Scientist: The target is a bacterial intracellular proteinase inhibitor BsuPI domain-containing protein.

Target sequence: MGDSDGAHADLVVRKVTVTPIRARSGDPIRIEVVWMHWGELINNYYESTSANVLANGKVVASMLFSYEFGASLGDEYRHTFIWDTKGVAPGEYRIRAEVPLRLDTTPYDNFLDVKEPLVLFPAGAAFPAGEEQGGSAVTENSYWKKL

Starting binder: MNKYQRIAEEMQKLGQELEKYLSEEEIKKVLKKVLKKMGYDAVVKPSYRRNGKLLYDIPLIIN

Backbone model:
């Protein structure tokens, strides 16, 4: 570890897109997560971590990876998670994406909560009148400063 | 640290230790097999860093 403080080593979850935002239990849900490096460059330093999608606080999709601290400032990274909802109870689900890092001293932006709940209807049911499978919810990090 | 962060650390550690003995393809199979025994189906993708270091991106299938 080269920098004992690490005060500005930030990973920011910038954007989360959930598609569809209304679906049936059993439908796949695509969750695209965009994050970026917004902190000090530490050459040849890696932290192994996971990018996770949570539904009502439970991890439902994960990617294990190593975060490189020497990456270019402002580079964006993307991953699309697929949540297979077969067997998942109908209801509303609060979606969060997170990419936690131990060396990030400002971890409040290592996650982003999607403002719209995902709604799962019963498997095989017709959608109620006026309701349709579809839509997307896009949430962007309001604290992120654009360059 | 949540359990996925801990698993990520152990998988990268194991992959790096095996580089002395095994090819990239053999390492991927080992990592996939270990994760399967933990209950995860995984896709193990090599990721070469600027200094030539081999690391792994591993999407997990959670059932």
């Amino acid at each position: 570890m080269g920098d004992s403080d690490g005060a500005h080593a930030d990973l920011v979850v910038r954007k989360v897109t959930v598609t569809p935002i209304r679906a049936r239990s059993g439908d796949p849900i695509r969750i695209e997560v965009v994050w970026m490096h917004w902190g000090e460059l530490i050459n040849n330093y890696y932290e192994s971590t996971s990018a996770n999608v949570l539904a009502n606080g439970k991890v439902v999709a994960s990617m294990l990876f190593s975060y490189e601290f020497g990456a270019s400032l402002g580079d964006e990274y993307r991953h699309t998670f697929i949540w297979d909802t077969k067997g998942v109870a109908p209801g509303e689900y609060r979606i969060r994406a997170e990419v936690p890092l131990r060396l990030d001293t400002t971890p409040y932006d290592n996650f982003l909560d999607v403002k719209e709940p995902l709604v799962l209807f019963p498997a095989g049911a017709a959608f109620p009148a006026g309701e349709e499978q579809g839509g997307s919810a896009v949430t962007e990090n309001s604290y992120w400063k654009k360059l | 640290m949540n359990k996925y962060q801990r698993i990520a650390e152990e998988m990268q550690k194991l992959g790096q230790e095996l580089e002395k003995y095994l090819s990239e393809e053999e390492i991927k199979k080992v990592l996939k097999k270990v994760l399967k025994k933990m209950g995860y189906d995984a896709v193990v993708k090599p990721s070469y860093r600027r200094n030539g270091k081999l690391l792994y991106d591993i999407p997990l299938i959670i059932n």

The structures and binding effects here, however plausible, are computed rather than measured.

The first step is L55I/P59Y, in the binder's second strand. L55 rests on target Y46 and S66, and P59 on target M63 and H79. Is predicted binding better, worse or the same?

Colleague: Far worse, with no reliable bound structure. Isoleucine branches close to the backbone and tyrosine is much larger than proline, so either might disturb the fit.

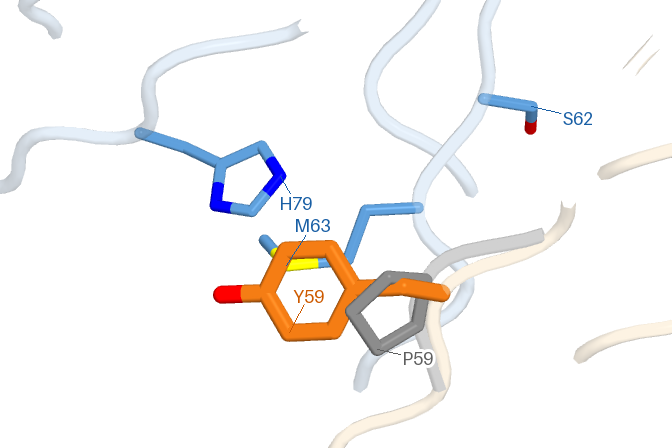
P59Y overlaid on the earlier pose near target S62, M63 and H79, with the old side chain gray, the new one orange and target residues blue. Dashes in these pictures mark polar contacts in a single prediction; a bond that most other predictions lack is treated as absent in the text.

Scientist: Back on the starting binder, Q5 in the first helix touches target T49 and P100, and K53 in the second strand touches target Y46. Predict the consequence of Q5M/K53E for engagement.

Colleague: Probably much weaker engagement, and no convincing complex emerges. One mutation removes a polar amide and the other reverses a charge, but their effects can't be separated.

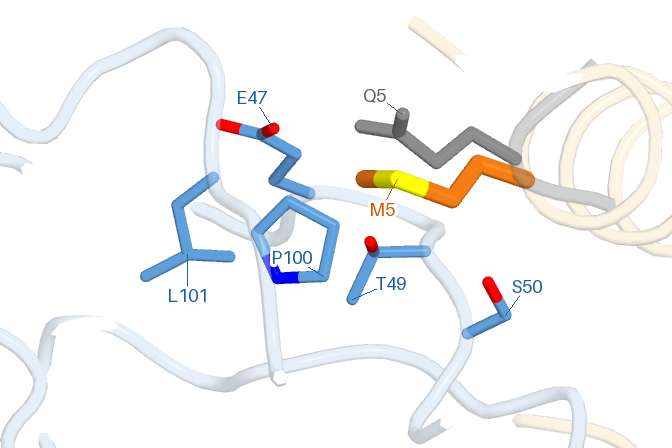
Q5M overlaid on the earlier pose, near target T49, S50 and P100.

Scientist: Helix residue A8 sits against target S48, T49 and L64, while strand residue Y56 only grazes target L64 and F65. Does A8I/Y56F weaken predicted binding?

Colleague: Yes, greatly, and the binder's placement becomes uncertain. Isoleucine may be too large for alanine's space, though losing the tyrosine hydroxyl could also matter.

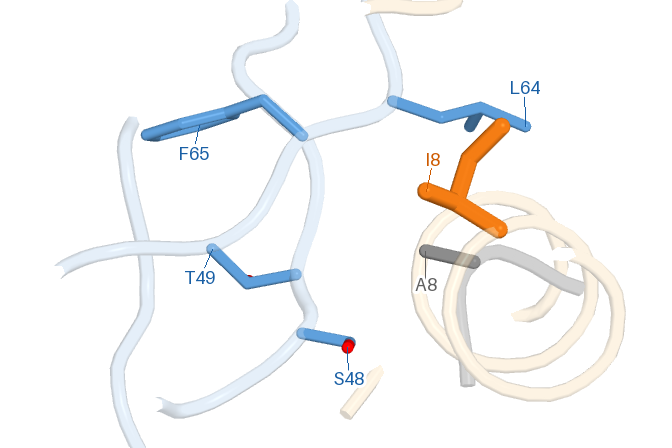
A8I overlaid on the earlier pose, beside target S48, T49, L64 and F65.

Scientist: Tell me whether P59E, giving up the proline against target M63 and H79, gains or loses predicted affinity.

Colleague: Neither; it is about unchanged. Glutamate only brushes target S62, M63, H79, T80 and F81, while binder N51 and D57 pick up contacts with target N44 and F65, respectively. Proline seems dispensable, but with no gain the starting binder remains the current lead.

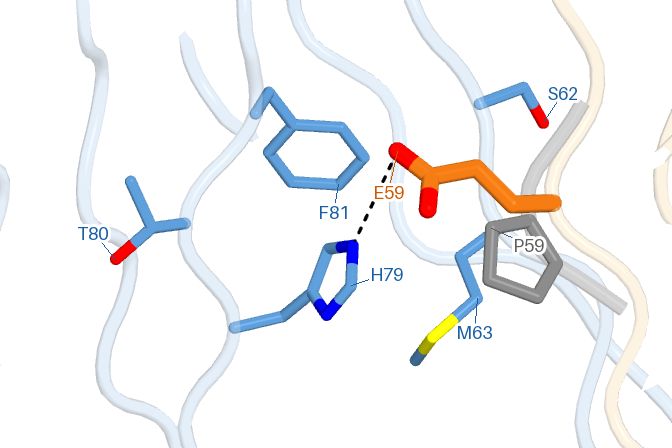
P59E among target S62, M63, H79, T80 and F81.

Scientist: Binder I58 lies against target L64, and their backbones hydrogen-bond. Would you expect I58T to loosen the hold?

Colleague: Yes, the modelled hold loosens. Threonine keeps both interactions, and binder Q12 and D57 even gain contacts with target S66 and F65. My inference is that a smaller, more polar side chain covers the leucine less well.

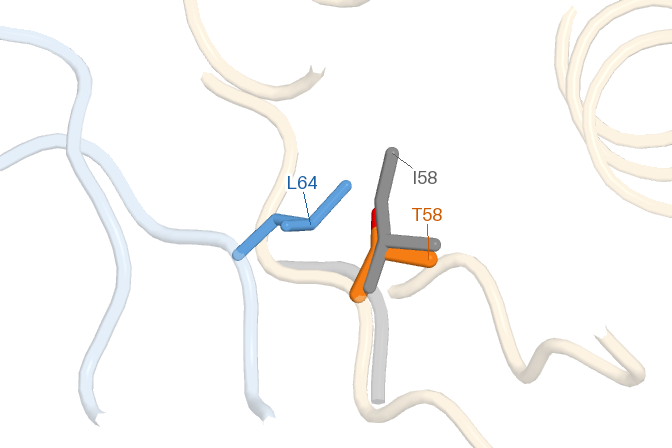
I58T beside target L64.

Scientist: Binder Y56 makes only glancing contact with target L64 and F65. Is Y56R predicted to bind better, worse or the same?

Colleague: Far worse, without a dependable binding position. Such faint contacts don't explain that. The tyrosine may help support the binder's own fold.

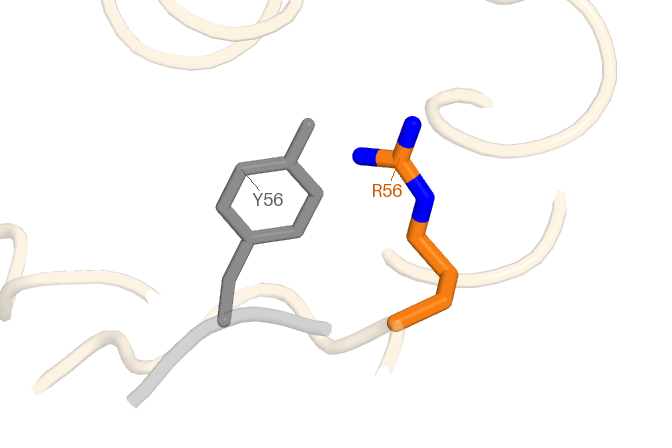
Y56R overlaid on the earlier pose, with no target residue close enough to show.

Scientist: What do you predict for A8H, at the helix alanine facing target S48, T49 and L64?

Colleague: Probably far weaker engagement, with no trustworthy complex. This mutation stands alone, so position 8 itself is sensitive. The helix likely lies too close to the target to admit a ring.

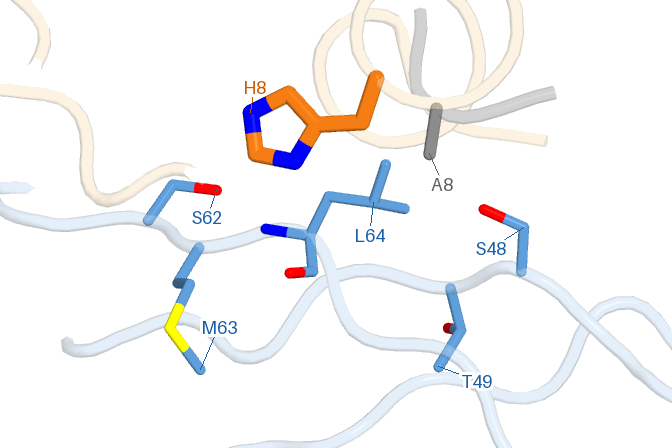
A8H with target S48, T49, S62, M63 and L64.

Scientist: Does A8G/P59N weaken modelled binding? It replaces that same alanine and the proline on target M63 and H79.

Colleague: Yes, severely, and no clear binding arrangement appears. Glycine removes the methyl that touches the target and tends to destabilize helices. That makes it a reasonable suspect, but the asparagine may contribute.

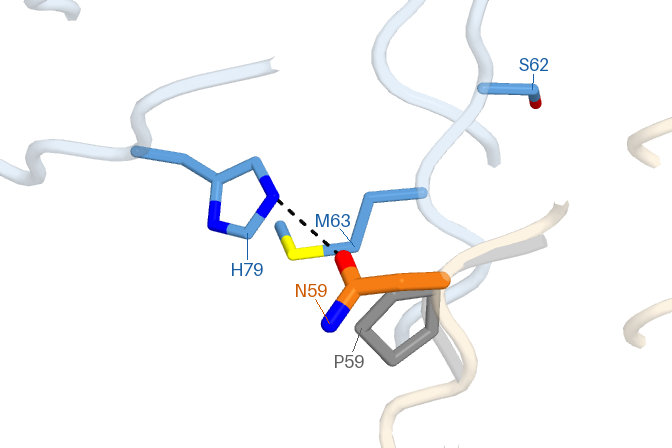
P59N near target S62, M63 and H79.

Scientist: Y4, in the binder's first helix, leans on target V59 and S62. Does Y4I gain or lose affinity?

Colleague: It loses a great deal of predicted affinity. Isoleucine touches target L64 instead. Binder Q5 leaves target P100 and binder L55 leaves target Y46, despite new hydrogen bonds from Q5 to target T49 and from binder R50 to target Y77. Tyrosine's reach may help seat the whole binder.

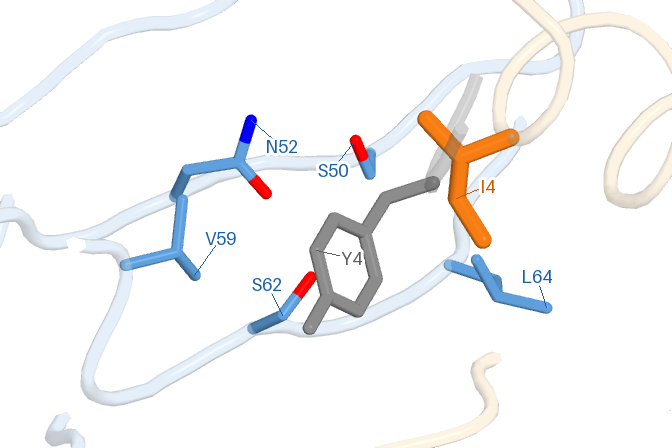
Y4I with target V59, S62 and L64.

Scientist: Would you expect I58D to loosen the hold, given the isoleucine's side-chain and backbone contacts with target L64?

Colleague: Yes, sharply, and the prediction no longer settles on a complex. A charge against leucine is probably costly, and aspartate is a poor strand former. Together with threonine, this suggests position 58 needs a hydrophobic side chain.

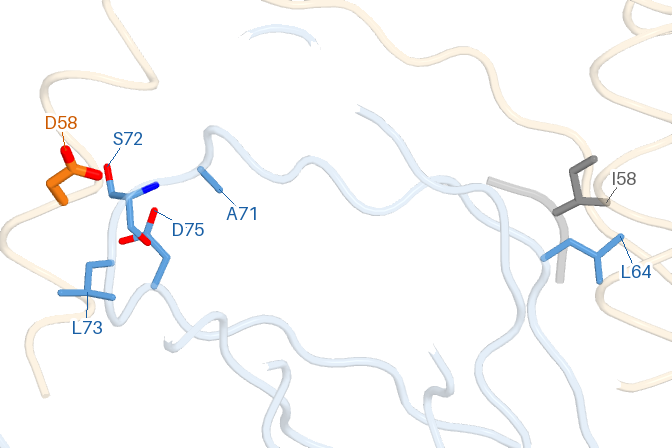
I58D overlaid on the earlier pose, near target L64, A71, S72 and L73.

Scientist: In the second strand, K53 touches target Y46 and I61 has no lasting target contact. Is K53D/I61K better, worse or the same?

Colleague: Better, by prediction, so it becomes the current lead. D53 only skims Y46, K61 forms a salt bridge with target D84, and binder R49 adds packing against target E68. The new charge pair could help, but this step can't divide the credit.

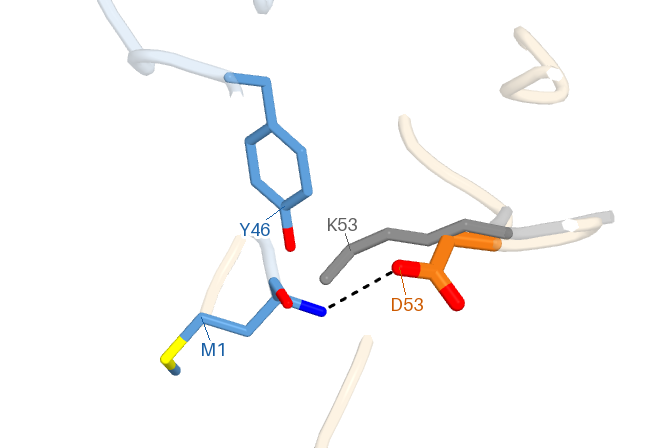
K53D with target Y46 and M1.

Scientist: In that lead, strand residue L60 shares a backbone hydrogen bond with target S62 and contacts target S62 and L64. Predict the consequence of L60R.

Colleague: Probably much weaker engagement, with no credible bound arrangement. Arginine brings a long, charged side chain to a hydrophobic contact, which may also upset the pairing of binder and target strands.

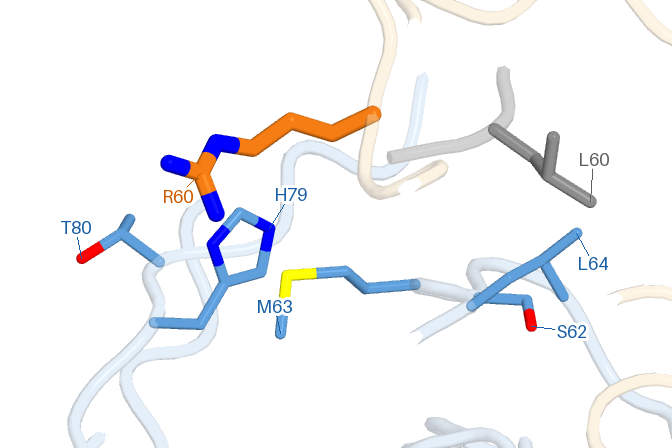
L60R overlaid on the earlier pose, near target S62, M63, L64 and H79.

Scientist: Binder R49, in the first strand, and R50, in the following loop, both form salt bridges with target E68. R50 also touches target G70 and hydrogen-bonds to its backbone. Does R49F/R50L weaken binding?

Colleague: The predicted loss is large, and the binder has no secure placement. Neither hydrophobic replacement can pair with the glutamate. Positive charge here looks valuable, though we can't tell whether both arginines are needed.

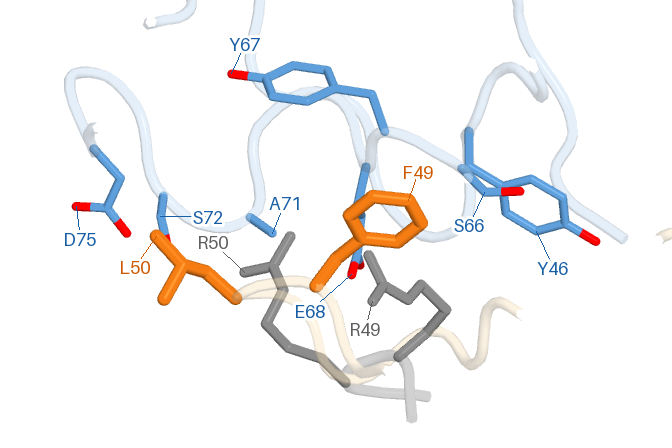
R49F/R50L overlaid on the earlier pose, near target Y46, S66, E68 and A71.

Scientist: Tell me whether P59F, replacing the proline on target M63 and H79, gains or loses affinity.

Colleague: It is predicted to lose heavily, with no well-defined complex. Since glutamate is tolerated, the trouble is probably a bulky, rigid ring, which could also account for the earlier variant containing tyrosine.

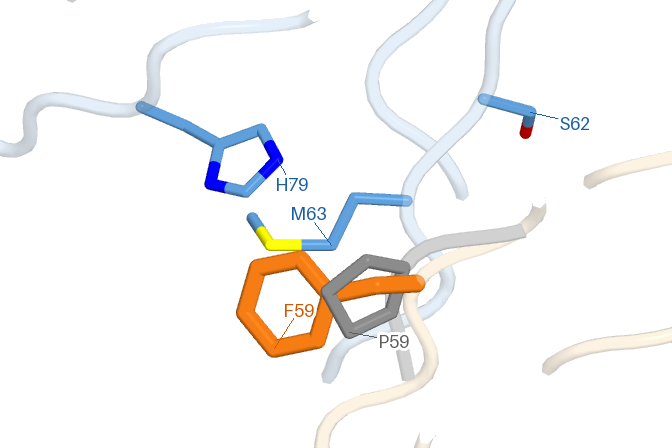
P59F overlaid on the earlier pose, beside target S62, M63 and H79.

Scientist: Binder M11, in the first helix, scarcely reaches target L64. Would you expect M11I to loosen the hold?

Colleague: No, the computed hold tightens, and M11I joins K53D/I61K in the current lead. I11 has no persistent target contact. Binder D53 now rests on and hydrogen-bonds to target Y46, and binder R49 lies against target S66, although binder R50 loses its salt bridge to target E68. The benefit is presumably indirect, perhaps through packing within the binder.

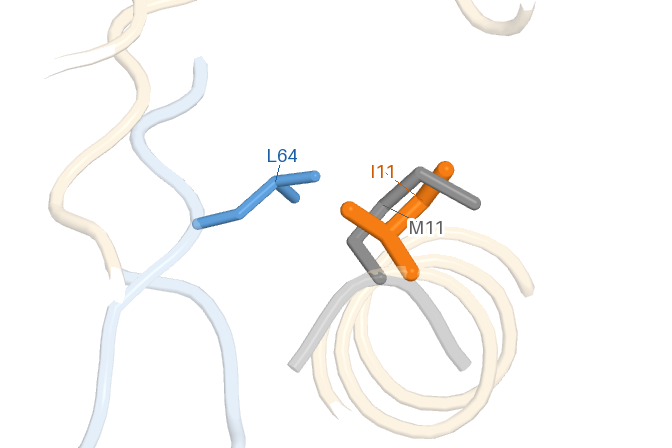
M11I near target L64.

Scientist: Binder loop residue N51 brushes target N44 and Y46, and I58 still pairs with target L64. Is N51I/I58V predicted to be better, worse or the same?

Colleague: Far worse. I51 contacts target N44, Y46 and E68, with a backbone hydrogen bond to E68, and V58 keeps its interactions with L64. However, binder D53 loses its hydrogen bond to Y46, binder R49 leaves target S66, and binder Q12 shifts from target S48 to Y46 and S66. Either a rearranged loop or valine's smaller surface might outweigh the added contacts.

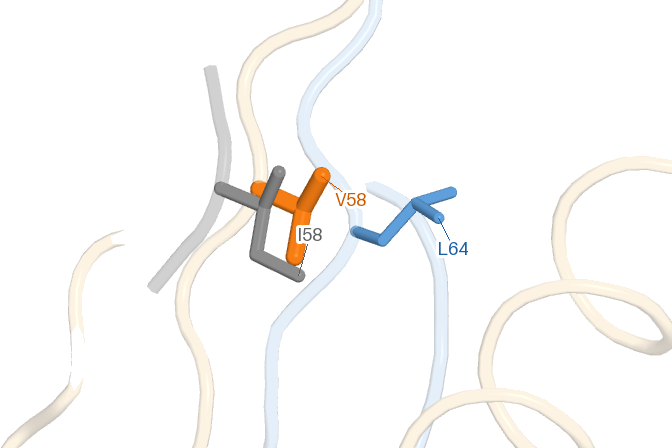
I58V beside target L64.

Scientist: Binder D53 touches and hydrogen-bonds to target Y46. What do you predict for D53K, which restores the original lysine?

Colleague: Probably weaker engagement. Lysine still touches Y46 but lacks the hydrogen bond, and binder R49 loses its contacts with target Y46 and S66. New contacts from binder E9, L35 and Y48 apparently don't compensate. This isolates a benefit of aspartate in the current lead, perhaps from bonding to the tyrosine and helping position R49.

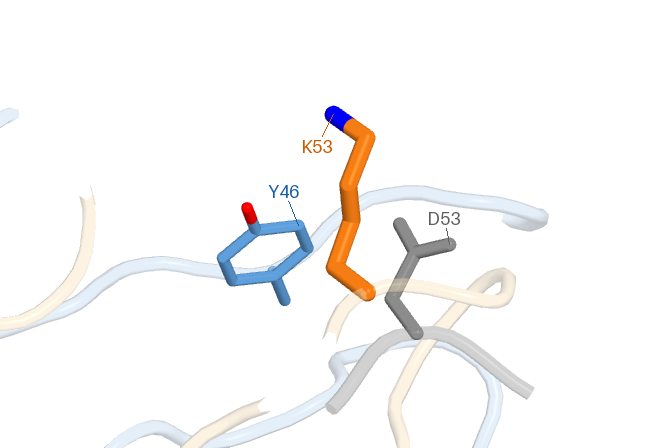
D53K beside target Y46.

Scientist: I62, in the binder's tail, rests on target V60 and A61. Does I62V weaken binding?

Colleague: No, predicted binding looks about the same, and the current lead stays. Valine keeps both contacts, and binder L60 gains packing on target S62. The extra carbon of isoleucine seems to matter little here.

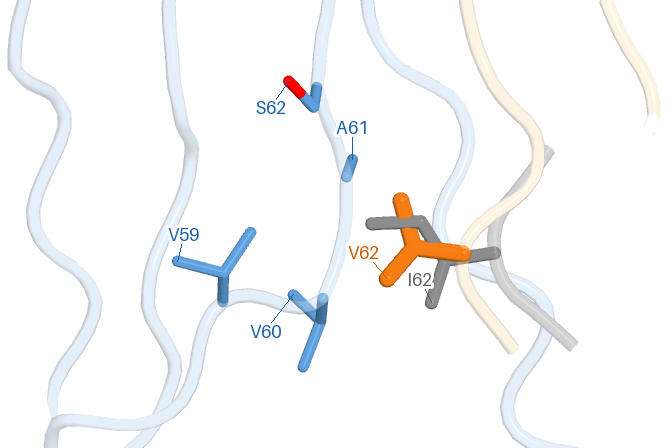
I62V with target V59, V60, A61 and S62.

Scientist: Strand residue Y56 lightly touches target L64, F65 and S66. Does Y56S gain or lose affinity?

Colleague: It loses much of its expected affinity, and no reliable complex forms. Serine keeps a hydroxyl but drops the ring. As with arginine, the target contacts offer little explanation, so a structural role for tyrosine remains my guess.

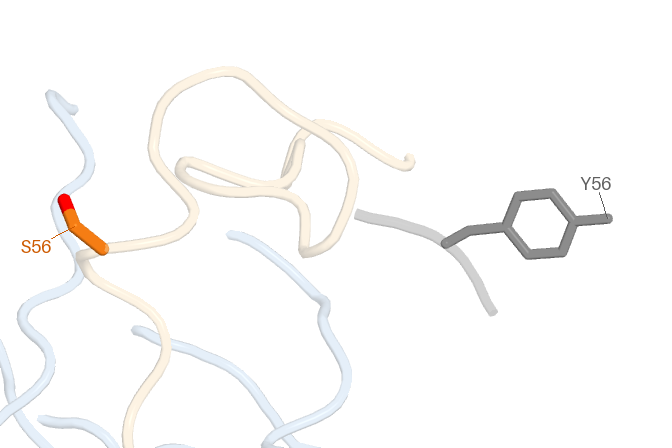
Y56S overlaid on the earlier pose, with no target residue near enough to draw.

Scientist: Which design comes out best overall?

Colleague: The one carrying M11I/K53D/I61K. It is predicted to bind far better than the starting binder, with a confidently modelled interface.

Final binder: MNKYQRIAEEIQKLGQELEKYLSEEEIKKVLKKVLKKMGYDAVVKPSYRRNGDLLYDIPLKIN

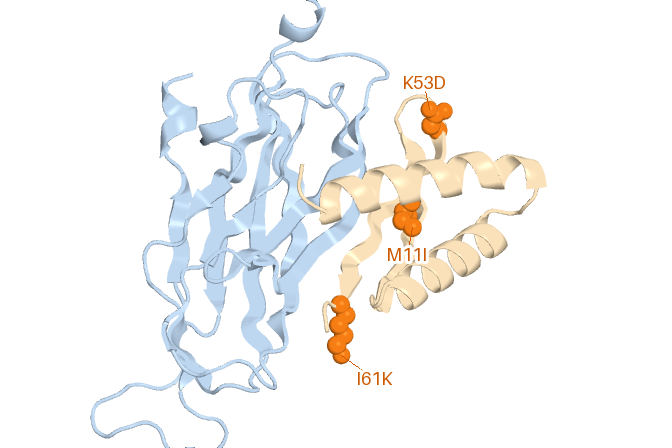
The final complex, with the target pale blue, the binder pale orange and the side chains that differ from the start as orange spheres.

Scientist: So what does this target want from a binder?

Colleague: The predictions favor a strand that pairs with the backbone of target S62 and L64, using hydrophobic binder I58 and L60 to cover L64. Beside it, they favor a helix with a small alanine at position 8 and a tyrosine at position 4 reaching target V59 and S62. That helix also pairs binder E9 with target R102.

Around target Y46, S66 and E68, they favor binder R49 for its salt bridge and backbone hydrogen bond, and D53 for its hydrogen bond to Y46, with R50 and L55 adding contact. Binder I11 and Y56 seem to help indirectly. K61 is carried along, but its contribution is never isolated, and its salt bridge to target D84 is not among the final design's steady contacts.

Binder position 59 tolerates glutamate, and 62 tolerates valine. The predictions argue against polar or charged residues at 58, arginine at 60, bulk at 8, aromatic rings at 59, losing the tyrosine at 4 or 56, and making both 49 and 50 hydrophobic.